Biochemist: The target is a bacterial DUF7660 domain-containing protein.

Its sequence is: MNDYEKKFESLENISEREDFCSFVEALRHDLLNNRDQWENIALSDFLEAMQAWVEDMDGYYTSKGTEIPVQPSWRIFSEILMAARIYE

The starting minibinder is: MEIRELIKEYIENPERAIERVEKIIKKHPDKEFAFKKIEFALRTVSSLPEEELEELLEKIRKELQ

Structural biologist: Every structure and every effect on binding here is a computed prediction, not a measurement.

Biochemist: In binder helix 3, Phe40 rests against target Phe8, Trp53, Tyr60, Ala83, Ile86 and Tyr87. Is Phe40Val harmful or helpful to the complex?

Structural biologist: Very harmful, by prediction, and no reliable binding pose emerges. Valine is probably too short, or branches too near the backbone, to fit this hydrophobic patch. The starting design remains the template, meaning the best so far, on which each edit is made.

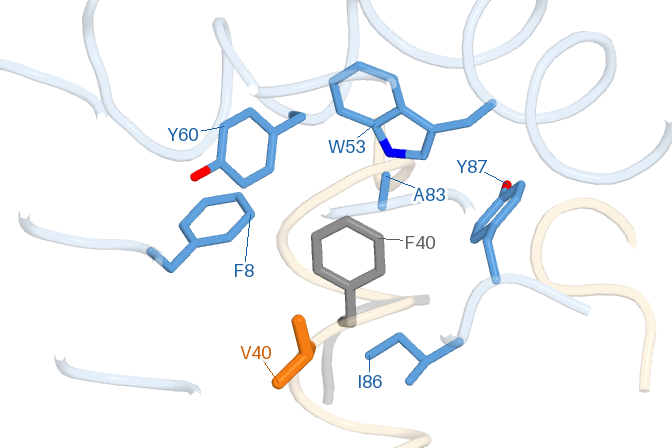
Phe40Val overlaid on the template's pose, with the old side chain gray, the new one orange, and target residues including Trp53, Ile86 and Tyr87 blue. Dashes in these pictures mark polar contacts in a single prediction; a bond that most other predictions lack is treated as absent in the text.

Biochemist: One turn along, binder Thr44 hydrogen-bonds to target Trp53, touches Asp56 and Tyr87, and shares a backbone hydrogen bond with Tyr60. Does Thr44Ile weaken predicted binding?

Structural biologist: Yes, it is predicted to be far weaker, with no dependable placement. Isoleucine adds bulk and lacks the hydroxyl that likely pairs with target Trp53.

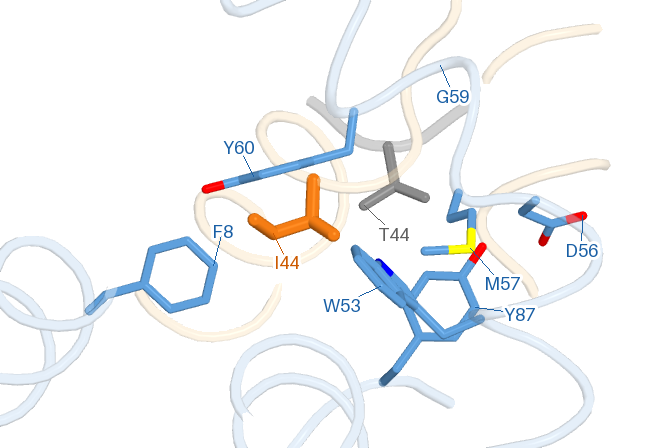
Thr44Ile overlaid near target Trp53, Asp56 and Tyr87.

Biochemist: Ser47, in a binder loop, grazes target Gly59, Thr62 and Ser63. Does Ser47Tyr leave the expected affinity intact?

Structural biologist: No, computed affinity drops sharply, and the pose becomes uncertain. There may be no room for a ring so close to the target helix.

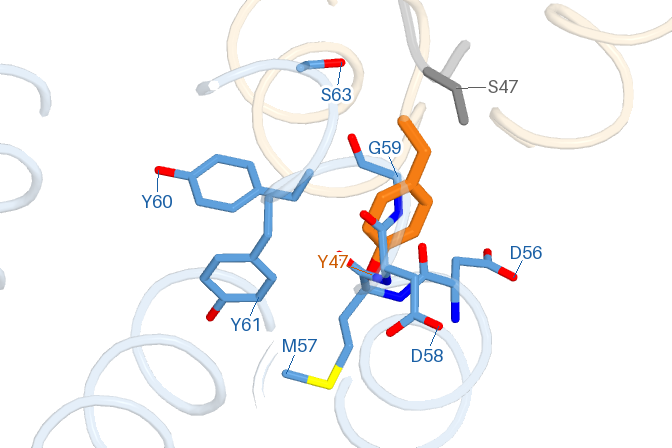
Ser47Tyr overlaid near target Gly59, Tyr60 and Ser63.

Biochemist: Arg4, in binder helix 1, forms a salt bridge with target Glu48, lies against Ala52 and Tyr87, and hydrogen-bonds to the Glu88 backbone. Does Arg4Ile hurt or help?

Structural biologist: It hurts badly in the prediction, leaving no trustworthy complex. Isoleucine offers neither the charge nor the side-chain hydrogen bonds that seem to suit this acidic patch.

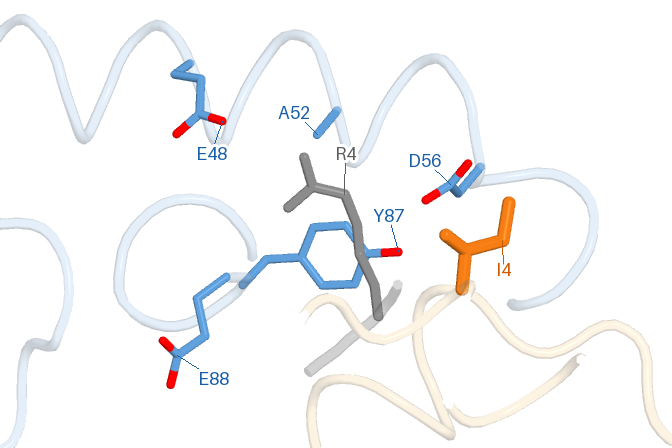
Arg4Ile overlaid near target Glu48, Tyr87 and Glu88.

Biochemist: Ala41, in binder helix 3, just brushes target Tyr87. Might you tell me whether Ala41Val is expected to make a weaker binder?

Structural biologist: Yes, much weaker, as modelled, with no clear binding arrangement. The extra methyl groups might crowd target Tyr87 or strain the binder's helix.

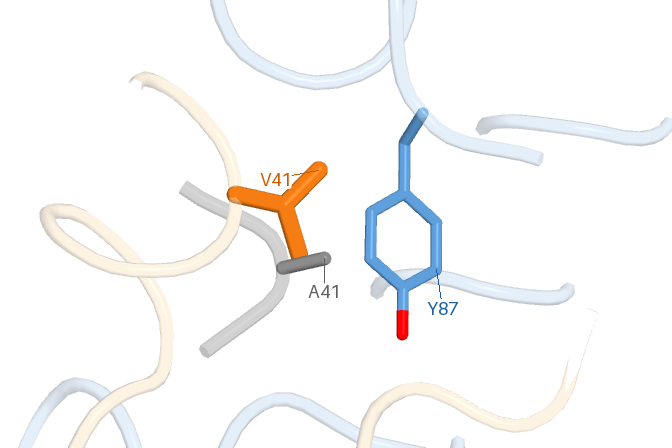
Ala41Val beside target Tyr87.

Biochemist: Binder Glu32, earlier in that helix, has no consistent partner on the target. Does Glu32Gln preserve predicted affinity?

Structural biologist: No, predicted affinity falls steeply, and the binder cannot be placed reliably. The contacts do not explain this result.

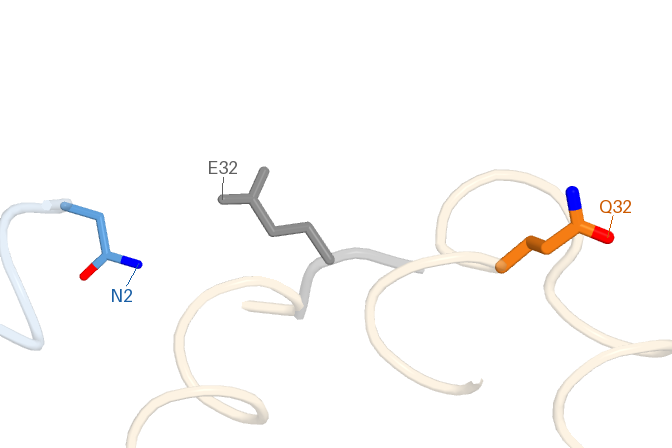
Glu32Gln overlaid near target Asn2.

Biochemist: Back to binder Phe40, on the hydrophobic patch around target Trp53 and Ile86. Is Phe40Leu harmful or helpful?

Structural biologist: Helpful, the prediction says, and this variant becomes the template. Leu40 sits against target Ala83, Ile86 and Tyr87, a smaller footprint than the ring's. Leucine may fit more comfortably than phenylalanine while keeping the reach that valine lacks.

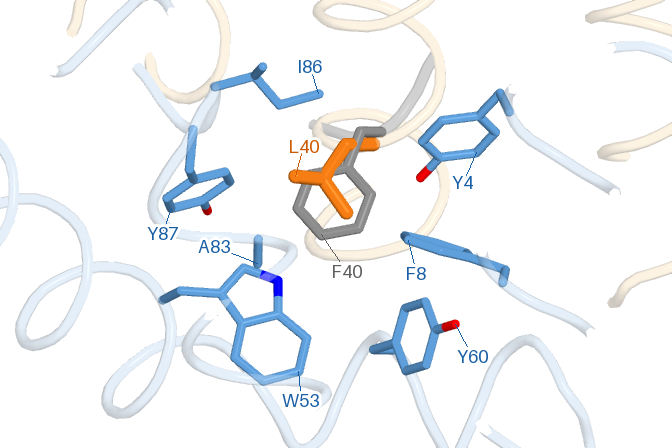
Phe40Leu with target Trp53, Ala83, Ile86 and Tyr87.

Biochemist: Next door, binder Glu39 makes no steady contact, though in the starting design it lies near the like-charged target Glu5. Does Glu39Gly weaken modelled binding?

Structural biologist: Yes, modelled binding is far weaker, with no settled pose. Glycine's flexibility may loosen helix 3, which carries much of the interface.

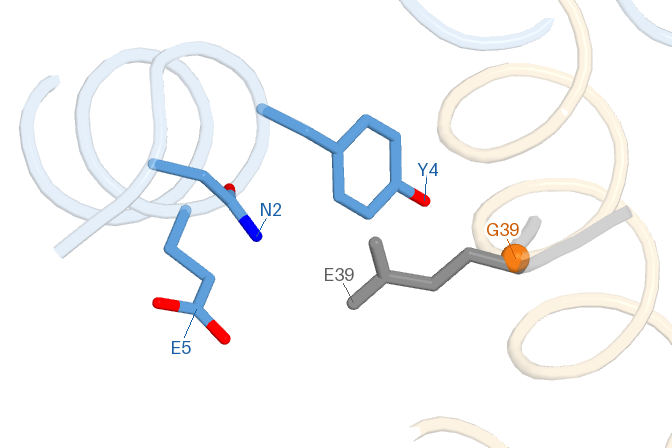
Glu39Gly overlaid near target Asn2, Tyr4 and Glu5.

Biochemist: Glu2, in the binder's opening loop, only skims target Glu88. Does Glu2Lys leave computed affinity unchanged?

Structural biologist: No, computed affinity actually increases, and the edit joins Phe40Leu in the template. Binder Lys2 now rests against target Glu88, as does binder Lys37. Replacing a negative charge with a positive one probably suits that acidic residue.

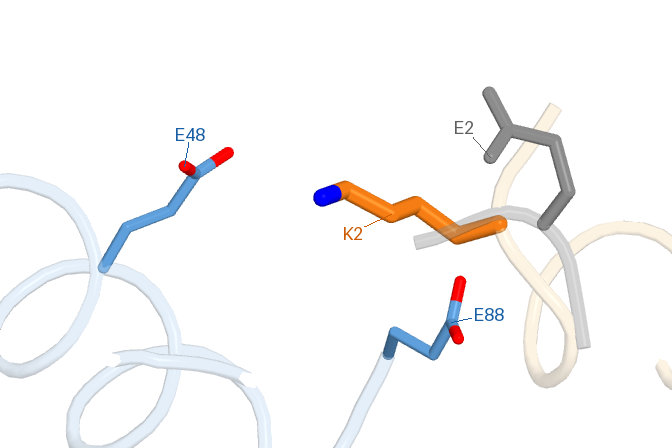
Glu2Lys with target Glu48 and Glu88.

Biochemist: Binder Glu39 still has no steady partner on the target. Does Glu39His harm or help the complex?

Structural biologist: It is predicted to do great harm. His39 hydrogen-bonds to target Asn2 and binder Arg4 gains a salt bridge to target Asp56, but hydrogen bonds from binder Ile3 to target Glu88 and binder Asp30 to target Gln37 disappear. Since glycine also fares badly, glutamate may help maintain the binder's own shape.

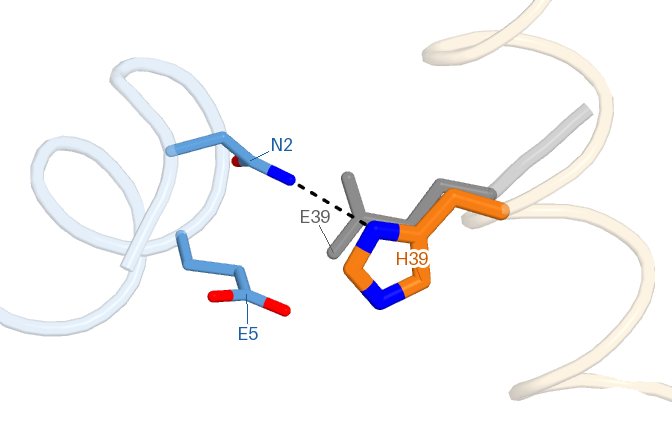
Glu39His with target Asn2 and Glu5.

Biochemist: Ile3, in binder helix 1, leans on target Glu88, and their backbones share a hydrogen bond. Is Ile3Val expected to give a weaker binder?

Structural biologist: Yes, a weaker one, by prediction. Val3 keeps both interactions, so the contacts leave the decline unexplained. Perhaps the smaller side chain supports the binder's own packing less well.

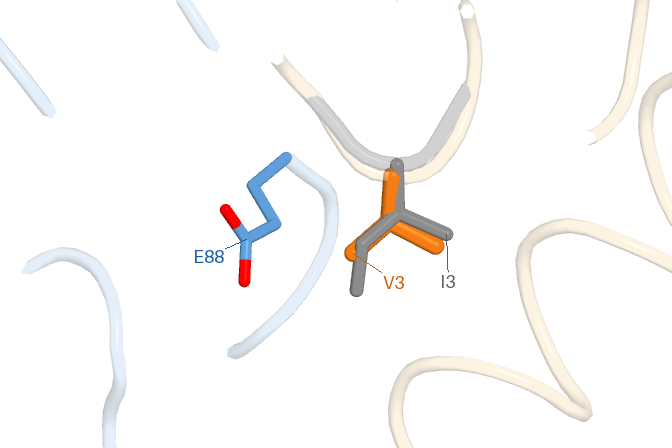
Ile3Val beside target Glu88.

Biochemist: Phe33, in binder helix 3, nestles against target Gln37, Trp38, Glu39 and Ile86. Does predicted affinity stay intact with Phe33Tyr?

Structural biologist: No, it drops heavily in the prediction, and no convincing pose remains. The added hydroxyl may clash with the target loop or be buried without a partner.

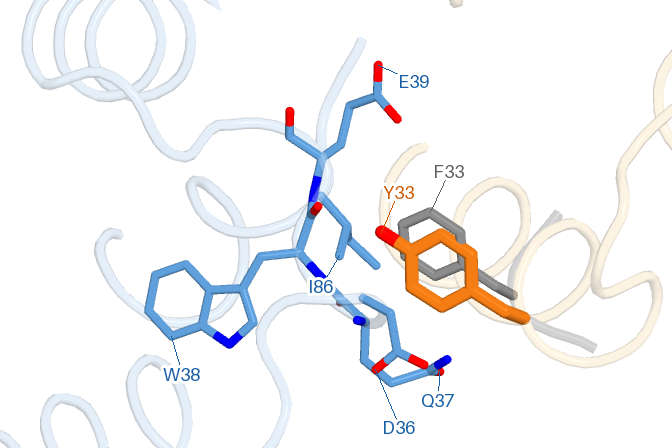
Phe33Tyr overlaid near target Gln37, Trp38, Glu39 and Ile86.

Biochemist: Binder Leu40 contacts target Ala83, Ile86 and Tyr87. Is swapping it for its isomer, Leu40Ile, harmful or helpful?

Structural biologist: Very harmful, as computed, with the binder's placement in doubt. Isoleucine, like valine, branches at the beta carbon, whereas leucine and phenylalanine do not. That suggests shape matters here beyond size and hydrophobicity.

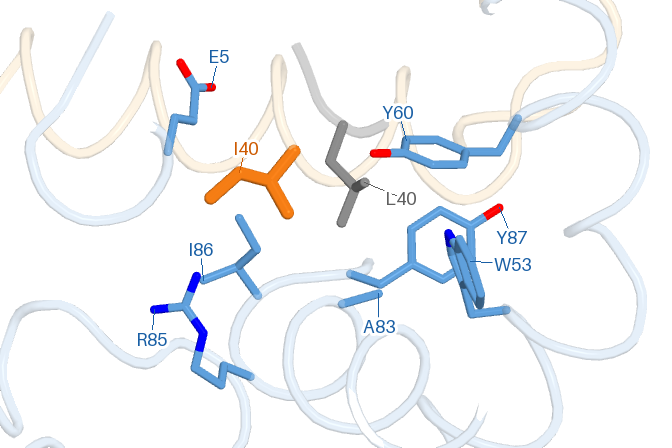
Leu40Ile overlaid near target Ala83, Ile86 and Tyr87.

Biochemist: Returning to binder Phe33, between the target's Gln37 loop and Ile86, I wonder whether Phe33Ile weakens predicted binding.

Structural biologist: Yes, the predicted loss is large. Ile33 reaches only target Gln37, while binder Asp30 and Leu48 lose their hydrogen bonds to target Gln37 and Ser63, respectively. Together with the tyrosine trial, this points to a site that suits a plain aromatic ring.

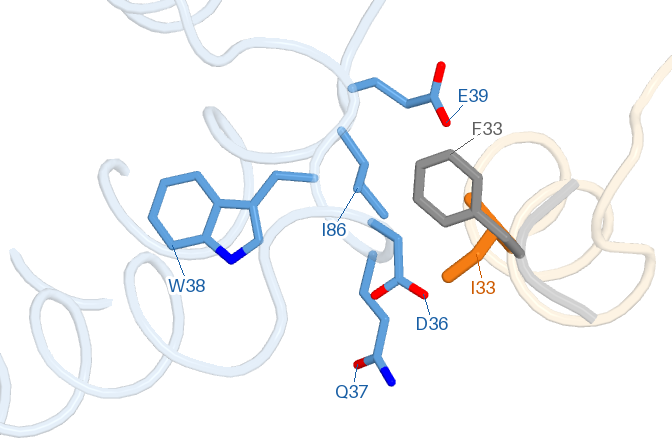
Phe33Ile with target Gln37, Trp38, Glu39 and Ile86.

Biochemist: Lys36, in binder helix 3, makes glancing contact with target Gln37 and Ile86. Does Lys36Arg leave modelled affinity intact?

Structural biologist: Yes, modelled affinity is about the same, and the template keeps lysine. Arg36 touches the same residues just as lightly, so either long, positive side chain seems acceptable.

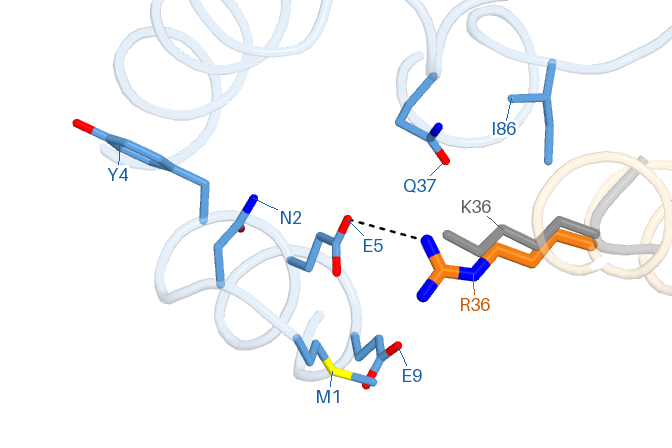
Lys36Arg with target Glu5, Gln37 and Ile86.

Biochemist: Leu53, in binder helix 4, scarcely reaches target Ser63. Does Leu53Met hurt or help?

Structural biologist: It helps, according to the prediction, and enters the template. Met53 settles against target Ser63, and binder Arg43 gains hydrogen bonds to target Tyr60 and Ser63. In exchange, binder Lys8 and Val45 lose their contacts with target Asp56, and binder Lys37 lies less snugly against target Glu88. Flexible methionine may let this side of the binder seat more closely.

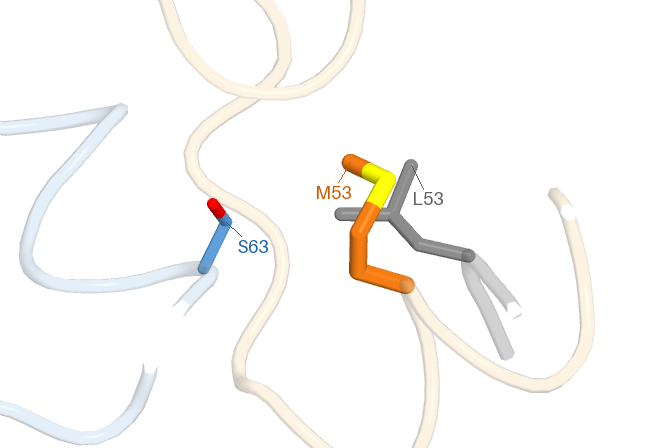
Leu53Met beside target Ser63.

Biochemist: Arg43, in binder helix 3, now has those hydrogen bonds and lies along target Tyr60, Ser63 and the like-charged Lys64. Would Arg43Leu be predicted to bind more weakly?

Structural biologist: Yes, far more weakly, as computed. Leu43 still touches target Tyr60 and Ser63, with a backbone hydrogen bond to the latter, but its side chain can form none. Binder Glu50 and Met53 also lose their packing, although binder Arg4 regains its salt bridge to target Glu48. Arginine's hydrogen bonds apparently outweigh any repulsion.

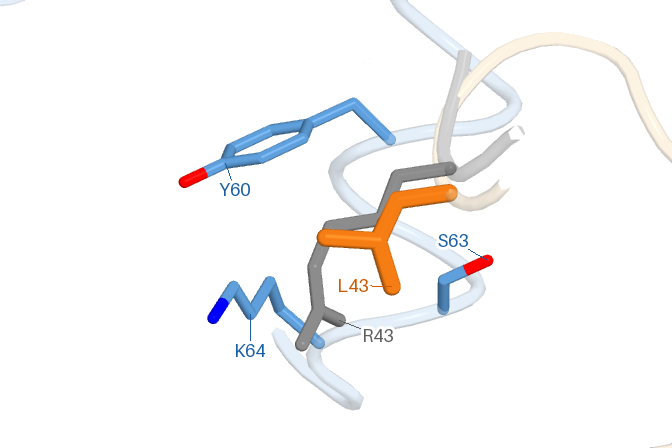
Arg43Leu with target Tyr60, Ser63 and Lys64.

Biochemist: Glu50, in binder helix 4, lies against target Lys64 and Gly65. Does Glu50Phe preserve the expected affinity?

Structural biologist: Yes, expected affinity is roughly unchanged, and the template keeps glutamate. Phe50 contacts target Ser63 and Lys64, so this position seems to tolerate quite different chemistry.

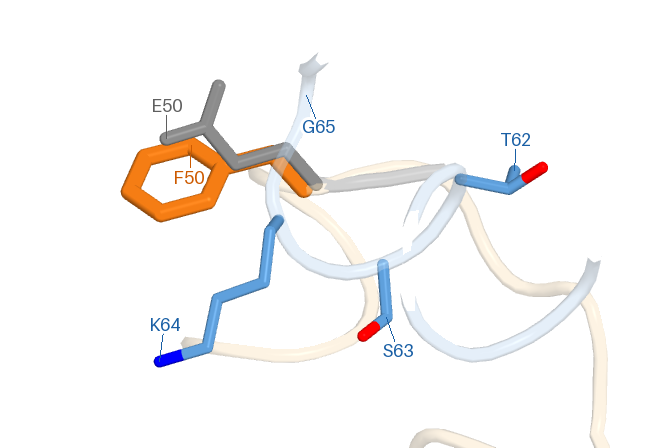
Glu50Phe with target Ser63, Lys64 and Gly65.

Biochemist: Lys37, in binder helix 3, forms salt bridges with target Glu39 and Glu88. Is Lys37Asp harmful or helpful?

Structural biologist: Severely harmful in the prediction, with no credible pose. Aspartate would put a negative charge between those glutamates, probably turning attraction into repulsion.

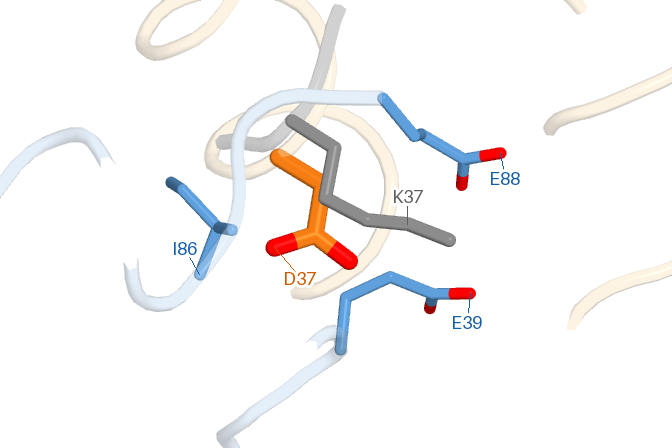
Lys37Asp overlaid near target Glu39, Ile86 and Glu88.

Biochemist: Which design ranks highest overall?

Structural biologist: The one carrying Glu2Lys/Phe40Leu/Leu53Met. It is predicted to bind far better than the start, and its interface is modelled with confidence.

Its sequence is: MKIRELIKEYIENPERAIERVEKIIKKHPDKEFAFKKIELALRTVSSLPEEEMEELLEKIRKELQ

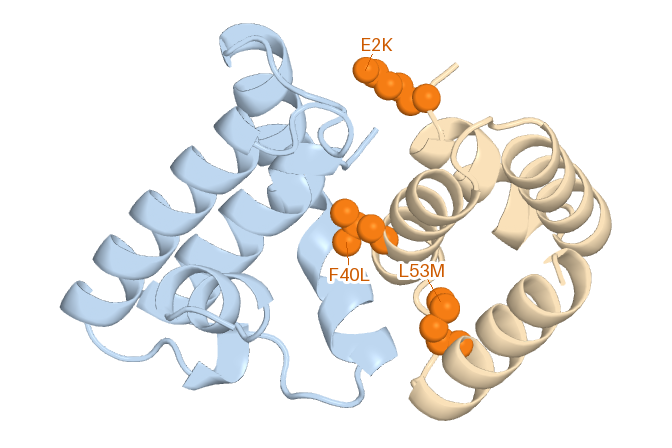
The whole final complex, with the target pale blue, the binder pale orange, and side chains that differ from the start as orange spheres.

Biochemist: What does this target want from a binder?

Structural biologist: The predictions favor a closely fitted helix 3. On the binder, that means phenylalanine at 33 against the target's Trp38 loop, leucine at 40 on the hydrophobic patch, and threonine at 44 hydrogen-bonding to target Trp53.

Around that core, they favor positive side chains at binder positions 2, 4 and 37, near target Glu88, Glu48 and Glu39, with binder Ile3 pairing its backbone with target Glu88. Target Ser63 is best served by hydrogen-bonding arginine at binder position 43 and methionine at 53. Binder positions 36 and 50 allow some latitude.

They disfavor beta-branched residues at binder position 40, extra bulk at 41, 44 or 47, tyrosine or isoleucine at 33, an acid at 37, and hydrophobic replacements for Arg4 or Arg43. They also favor keeping binder Glu32 and Glu39, so a residue without a steady target contact is not necessarily free to change.